Mutations in a minibinder against Bacillus SirA

A histidine sits beside a cluster of phenylalanines on the helical surface of SirA, a sporulation inhibitor of replication from Bacillus. Charged and polar side chains border this aromatic patch, which a 63-residue minibinder covers with two helices and their connecting loop.

Target: MRIYQIHLIVDEFASHFFGRERVIFHLFKEFEESFGEFKQTLEKQIRFITKPIQKLKINHDLVHSLQNNQYFYKNDGVFYLDMNQQSFAQLEIQERSLVMTSWGNYEAETVFFEILRKMESTFLAIDRQRQRCAWLKPIKERKFV

Starting binder: QKEDEYFDEEIKAAANLLARLYKKGDLTLEEIEDMVRSSGFSKEQIEKFKRFMKKNGVFLPLQ

All structures here are predictions, and every outcome is computed from them rather than measured. Each step is compared with the reference, the best design so far. Residues belong to the binder unless marked as SirA's.

The first step combines L17F and K24Y in helix 1. L17 lies against SirA F13, L27 and Q45, while K24 grazes SirA H26. Predicted affinity decreases sharply. F17 adds SirA I49, Y24 has no lasting partner, and R20 loses its hydrogen bond to SirA Q45. The ring may be too bulky here.

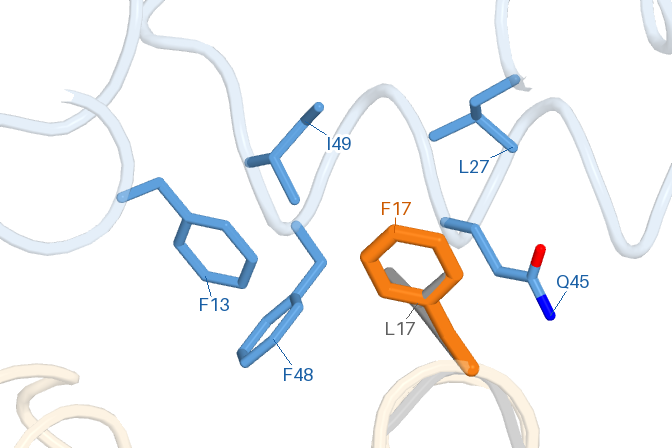
L17F near SirA F13, L27 and Q45, with the old side chain gray, the new one orange and target residues blue. The close-ups each come from a single predicted structure, whose polar contacts are dashed; only those that persist from model to model count as bonds in the text.

The next step pairs L17F with D26E, where loop residue D26 makes a backbone hydrogen bond to SirA R20. The pair is predicted to impair binding severely, and no reliable bound arrangement emerges. L17F is the common suspect, although never tested alone.

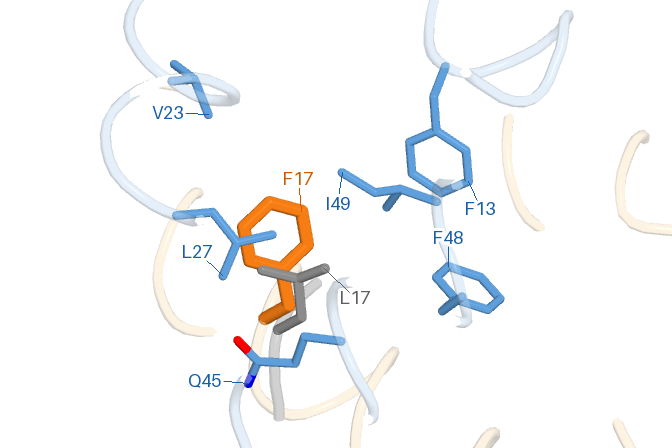
L17F among SirA F13, V23, L27 and I49.

E9N and N16F alter helix 1, where E9 rests on SirA K44 and N16 brushes SirA Q45. The variant scores far below the reference. Its placement is uncertain, so contacts cannot explain the loss.

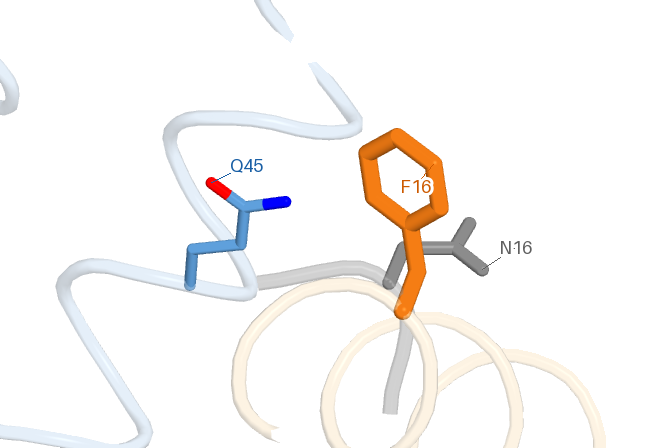
N16F beside SirA Q45.

In helix 2, E31M and D34S replace an acid that leans on SirA H16 and another that scarcely reaches it. Predicted affinity increases, and this design becomes the reference. M31 keeps the histidine contact, and S34 hydrogen-bonds to SirA E12. Removing negative charge near that glutamate plausibly helps, as may methionine's nonpolar surface, but the effects are not separated.

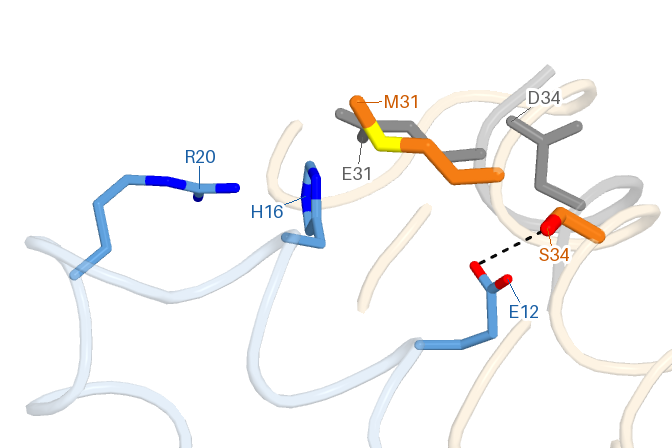
E31M and D34S with SirA E12, H16 and R20.

E10K reverses the charge of a helix 1 residue touching SirA K44, and L27V shortens a loop residue touching SirA H16 and F17. The modelled interaction gets much weaker. K10 disengages and V27 retains only the phenylalanine, although E9 gains a salt bridge to SirA K44. Repulsion between lysines and reduced packing could both contribute.

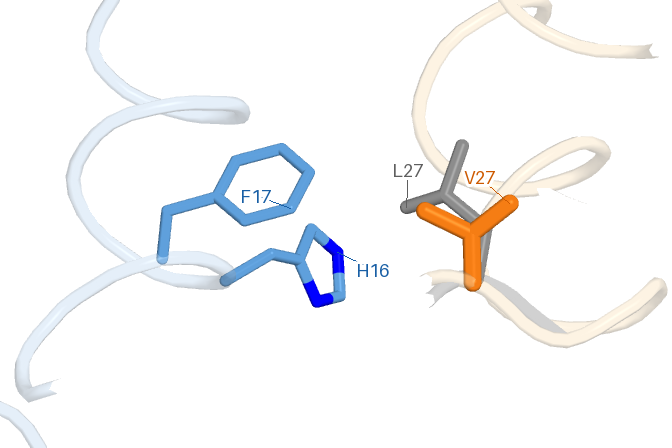
L27V with SirA H16 and F17.

The following step introduces E3Y and M35I. E3, early in helix 1, has no regular partner, while M35 in helix 2 contacts SirA E12 and F13. The change is predicted to be beneficial, and both mutations enter the reference. Y3 stays unengaged, whereas I35 meets SirA F13, H16 and F48, and L18 regains contact with SirA F13. Isoleucine's fit among these rings is the likelier cause, though it is not isolated.

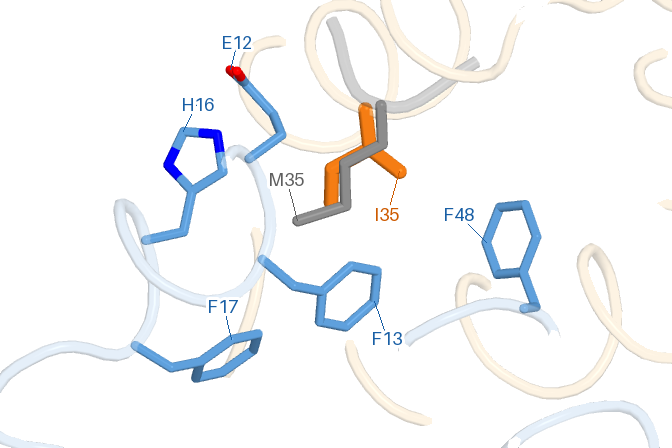
M35I among SirA F13, H16 and F48.

R20L and D26M come next. R20, in helix 1, forms a salt bridge with SirA E30 and a hydrogen bond with SirA Q45, while D26 now touches SirA V23 as well as SirA R20. The variant scores below the reference. M26 preserves both contacts, but L20 holds none, and N16 loses its hydrogen bond to SirA Q45. The missing polar links probably account for the decline.

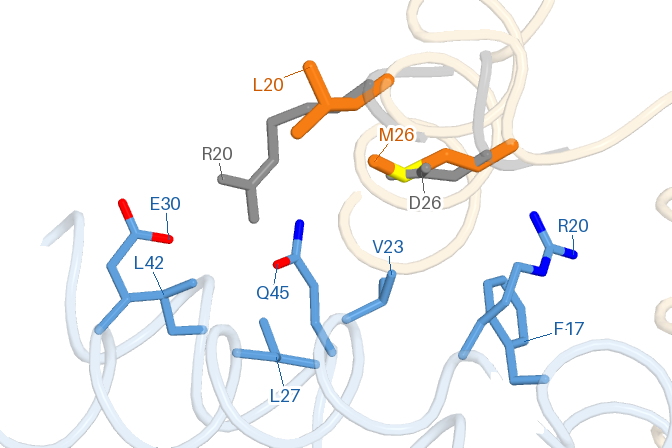
R20L and D26M with SirA R20, V23, E30 and Q45.

L27E and I35M change the residue on SirA F17 and the one on SirA F13, H16 and F48. They are predicted to be strongly deleterious, leaving no dependable model of the complex. Earlier designs accommodate M35, so a charge against the phenylalanine seems the greater problem.

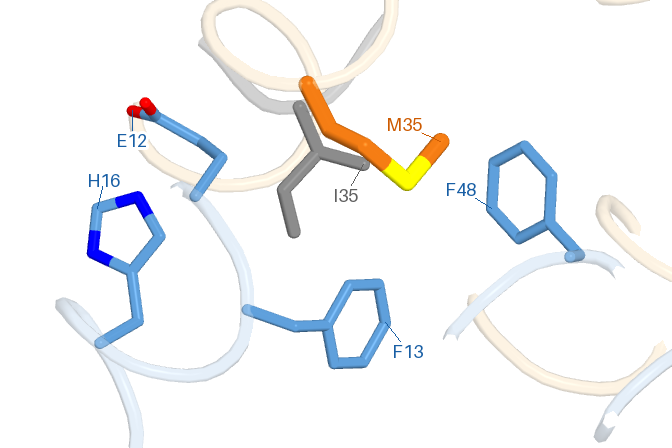
I35M, overlaid on the earlier design's pose, with SirA F13, H16 and F48.

D4K changes a helix 1 residue away from the interface, and D26Y the loop residue at SirA R20 and V23. The pair is predicted to be neutral and is not retained. K4 finds no partner, while Y26 keeps both contacts and adds SirA F17. Extra contact evidently need not raise predicted affinity.

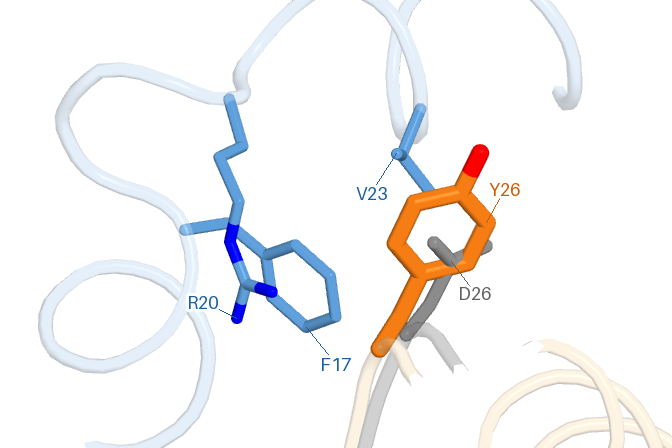
D26Y with SirA F17, R20 and V23.

N16Q lengthens an amide that hydrogen-bonds to SirA Q45, and Q63N shortens the unengaged C-terminal residue. Predicted affinity holds roughly level. Q16 only skims SirA T41 and Q45, and N63 stays free, suggesting that this hydrogen bond is dispensable.

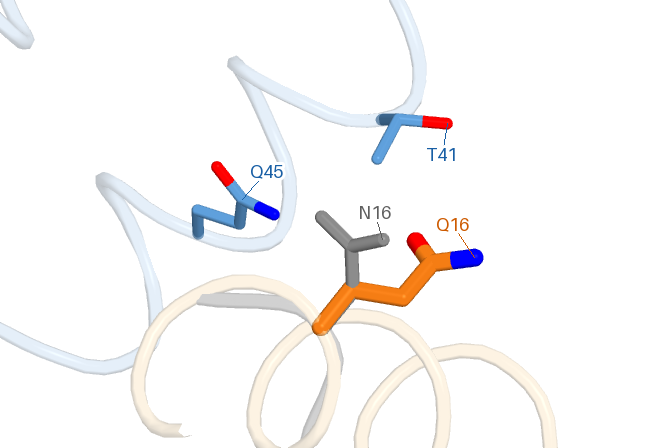
N16Q near SirA T41 and Q45.

Another step applies N16Q, again at the bond to SirA Q45, with K2I at an unengaged position in helix 1. The variant scores alongside the reference. Q16 makes the same glancing contacts and I2 makes none, consistent with tolerance at both positions.

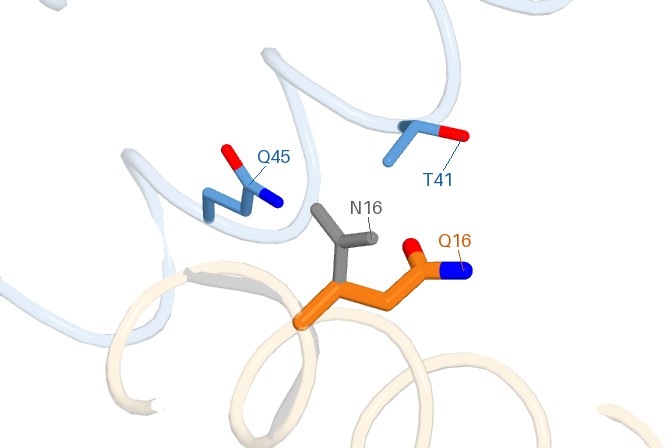
N16Q with SirA T41 and Q45.

E10K is then combined with S34D. E10 now barely reaches SirA K44, while S34 packs against and hydrogen-bonds to SirA E12. Predicted affinity decreases steeply, and the binder cannot be placed with confidence. Each mutation would bring like charges together, so either could be responsible.

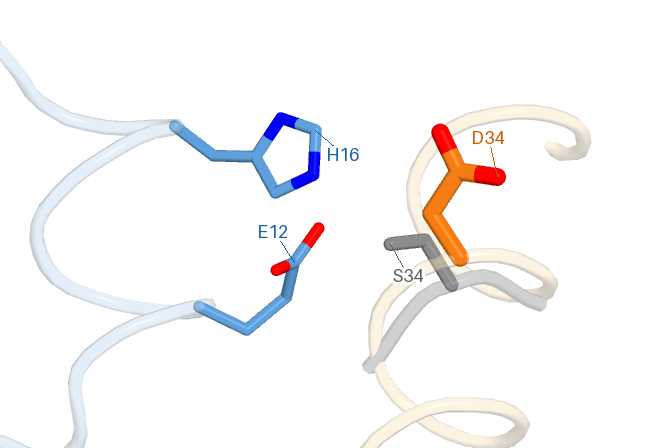
S34D near SirA E12 and H16.

A13W accompanies D26Y. A13, in helix 1, sits against SirA K44 with a backbone hydrogen bond to SirA Q45, and D26 contacts SirA R20 and V23. The modelled interaction gets far weaker. Both positions keep their partners, with W13 adding SirA T41 and Y26 adding SirA F17. Since D26Y was tolerated earlier, tryptophan probably crowds a close approach of the helix.

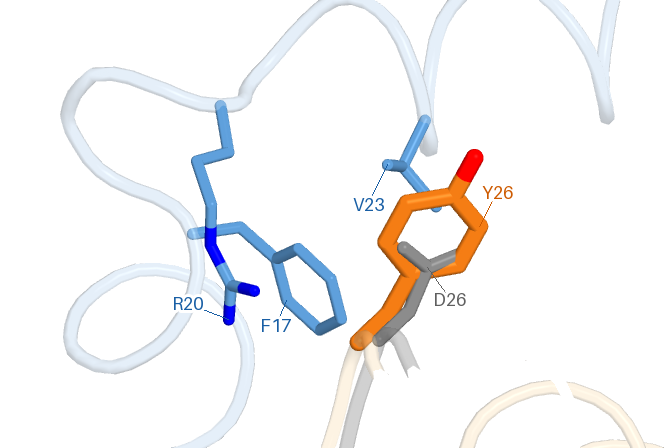
D26Y beside SirA F17, R20 and V23.

N16Y and I35A replace the amide bonded to SirA Q45 and the isoleucine on SirA F13, H16 and F48. The step is predicted to impair binding greatly. Y16 hardly meets the glutamine, and A35 reaches only SirA F13. Lost packing is a likely cause, although both variants with a ring at position 16 fare poorly.

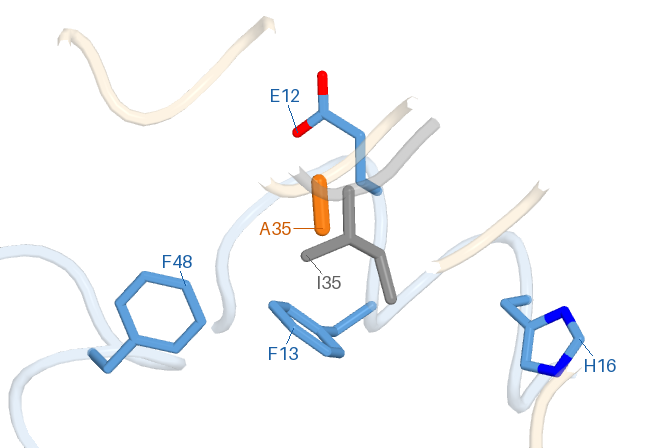
I35A with SirA F13, H16 and F48.

M31E restores the acid on SirA H16, while P61D changes a tail residue without steady contacts. Predicted affinity decreases. E31 still touches the histidine, D61 remains unengaged, and N16 loses its bond to SirA Q45. This supports a preference for methionine at 31, though losing the proline could also matter.

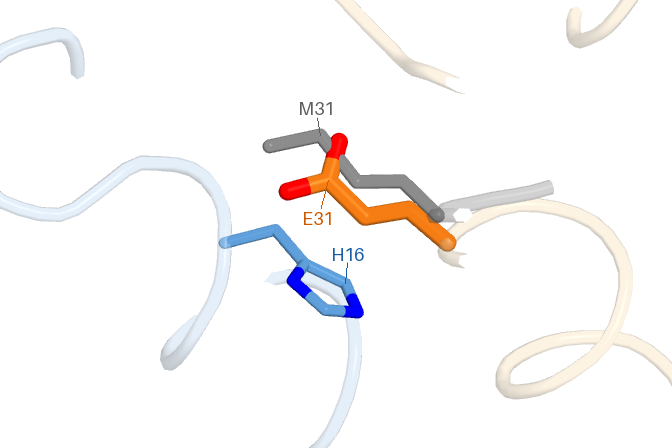
M31E against SirA H16.

N16Q, at the bond to SirA Q45, is next paired with F41M, in a loop resting on SirA F48. The modelled interaction is essentially unchanged. Q16 again grazes SirA T41 and Q45, and M41 keeps the phenylalanine contact, so an aromatic ring appears unnecessary at 41.

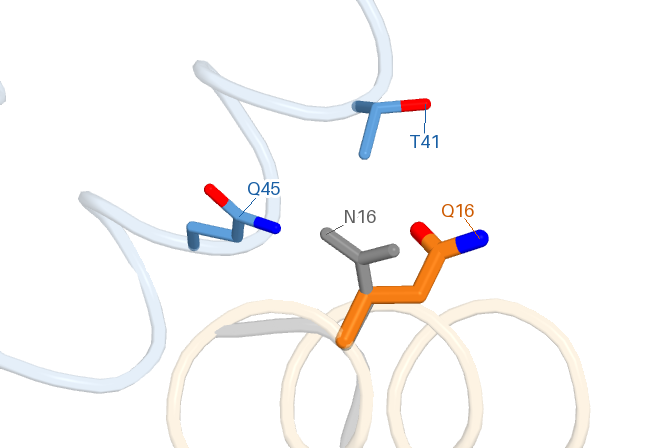
N16Q alongside SirA T41 and Q45.

The best design overall carries E3Y, E31M, D34S and M35I. It scores far above the starting binder, with a confidently predicted interface.

Final binder: QKYDEYFDEEIKAAANLLARLYKKGDLTLEMIESIVRSSGFSKEQIEKFKRFMKKNGVFLPLQ

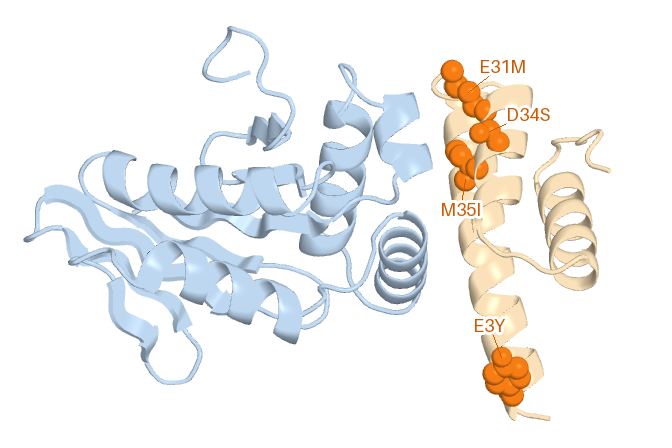
The final complex, with SirA pale blue, the binder pale orange and side chains that differ from the start as orange spheres.

Because mutations come in pairs, preferences at single positions remain inferences. The predictions favor nonpolar cover for SirA's aromatic patch: isoleucine at 35 on SirA F13, H16 and F48, methionine at 31 on SirA H16, and leucine at 27 on SirA F17. Helix 1 is best served by alanine at 13 and leucine at 17. At the rim, they favor arginine at 20 for SirA E30 and Q45, and serine at 34 for SirA E12. Position 16 accepts either amide, 26 accepts tyrosine and 41 accepts methionine. They argue against rings at 13, 16 or 17, smaller side chains at 27 or 35, acids at 27, 31 or 34, and lysine at 10 beside SirA K44.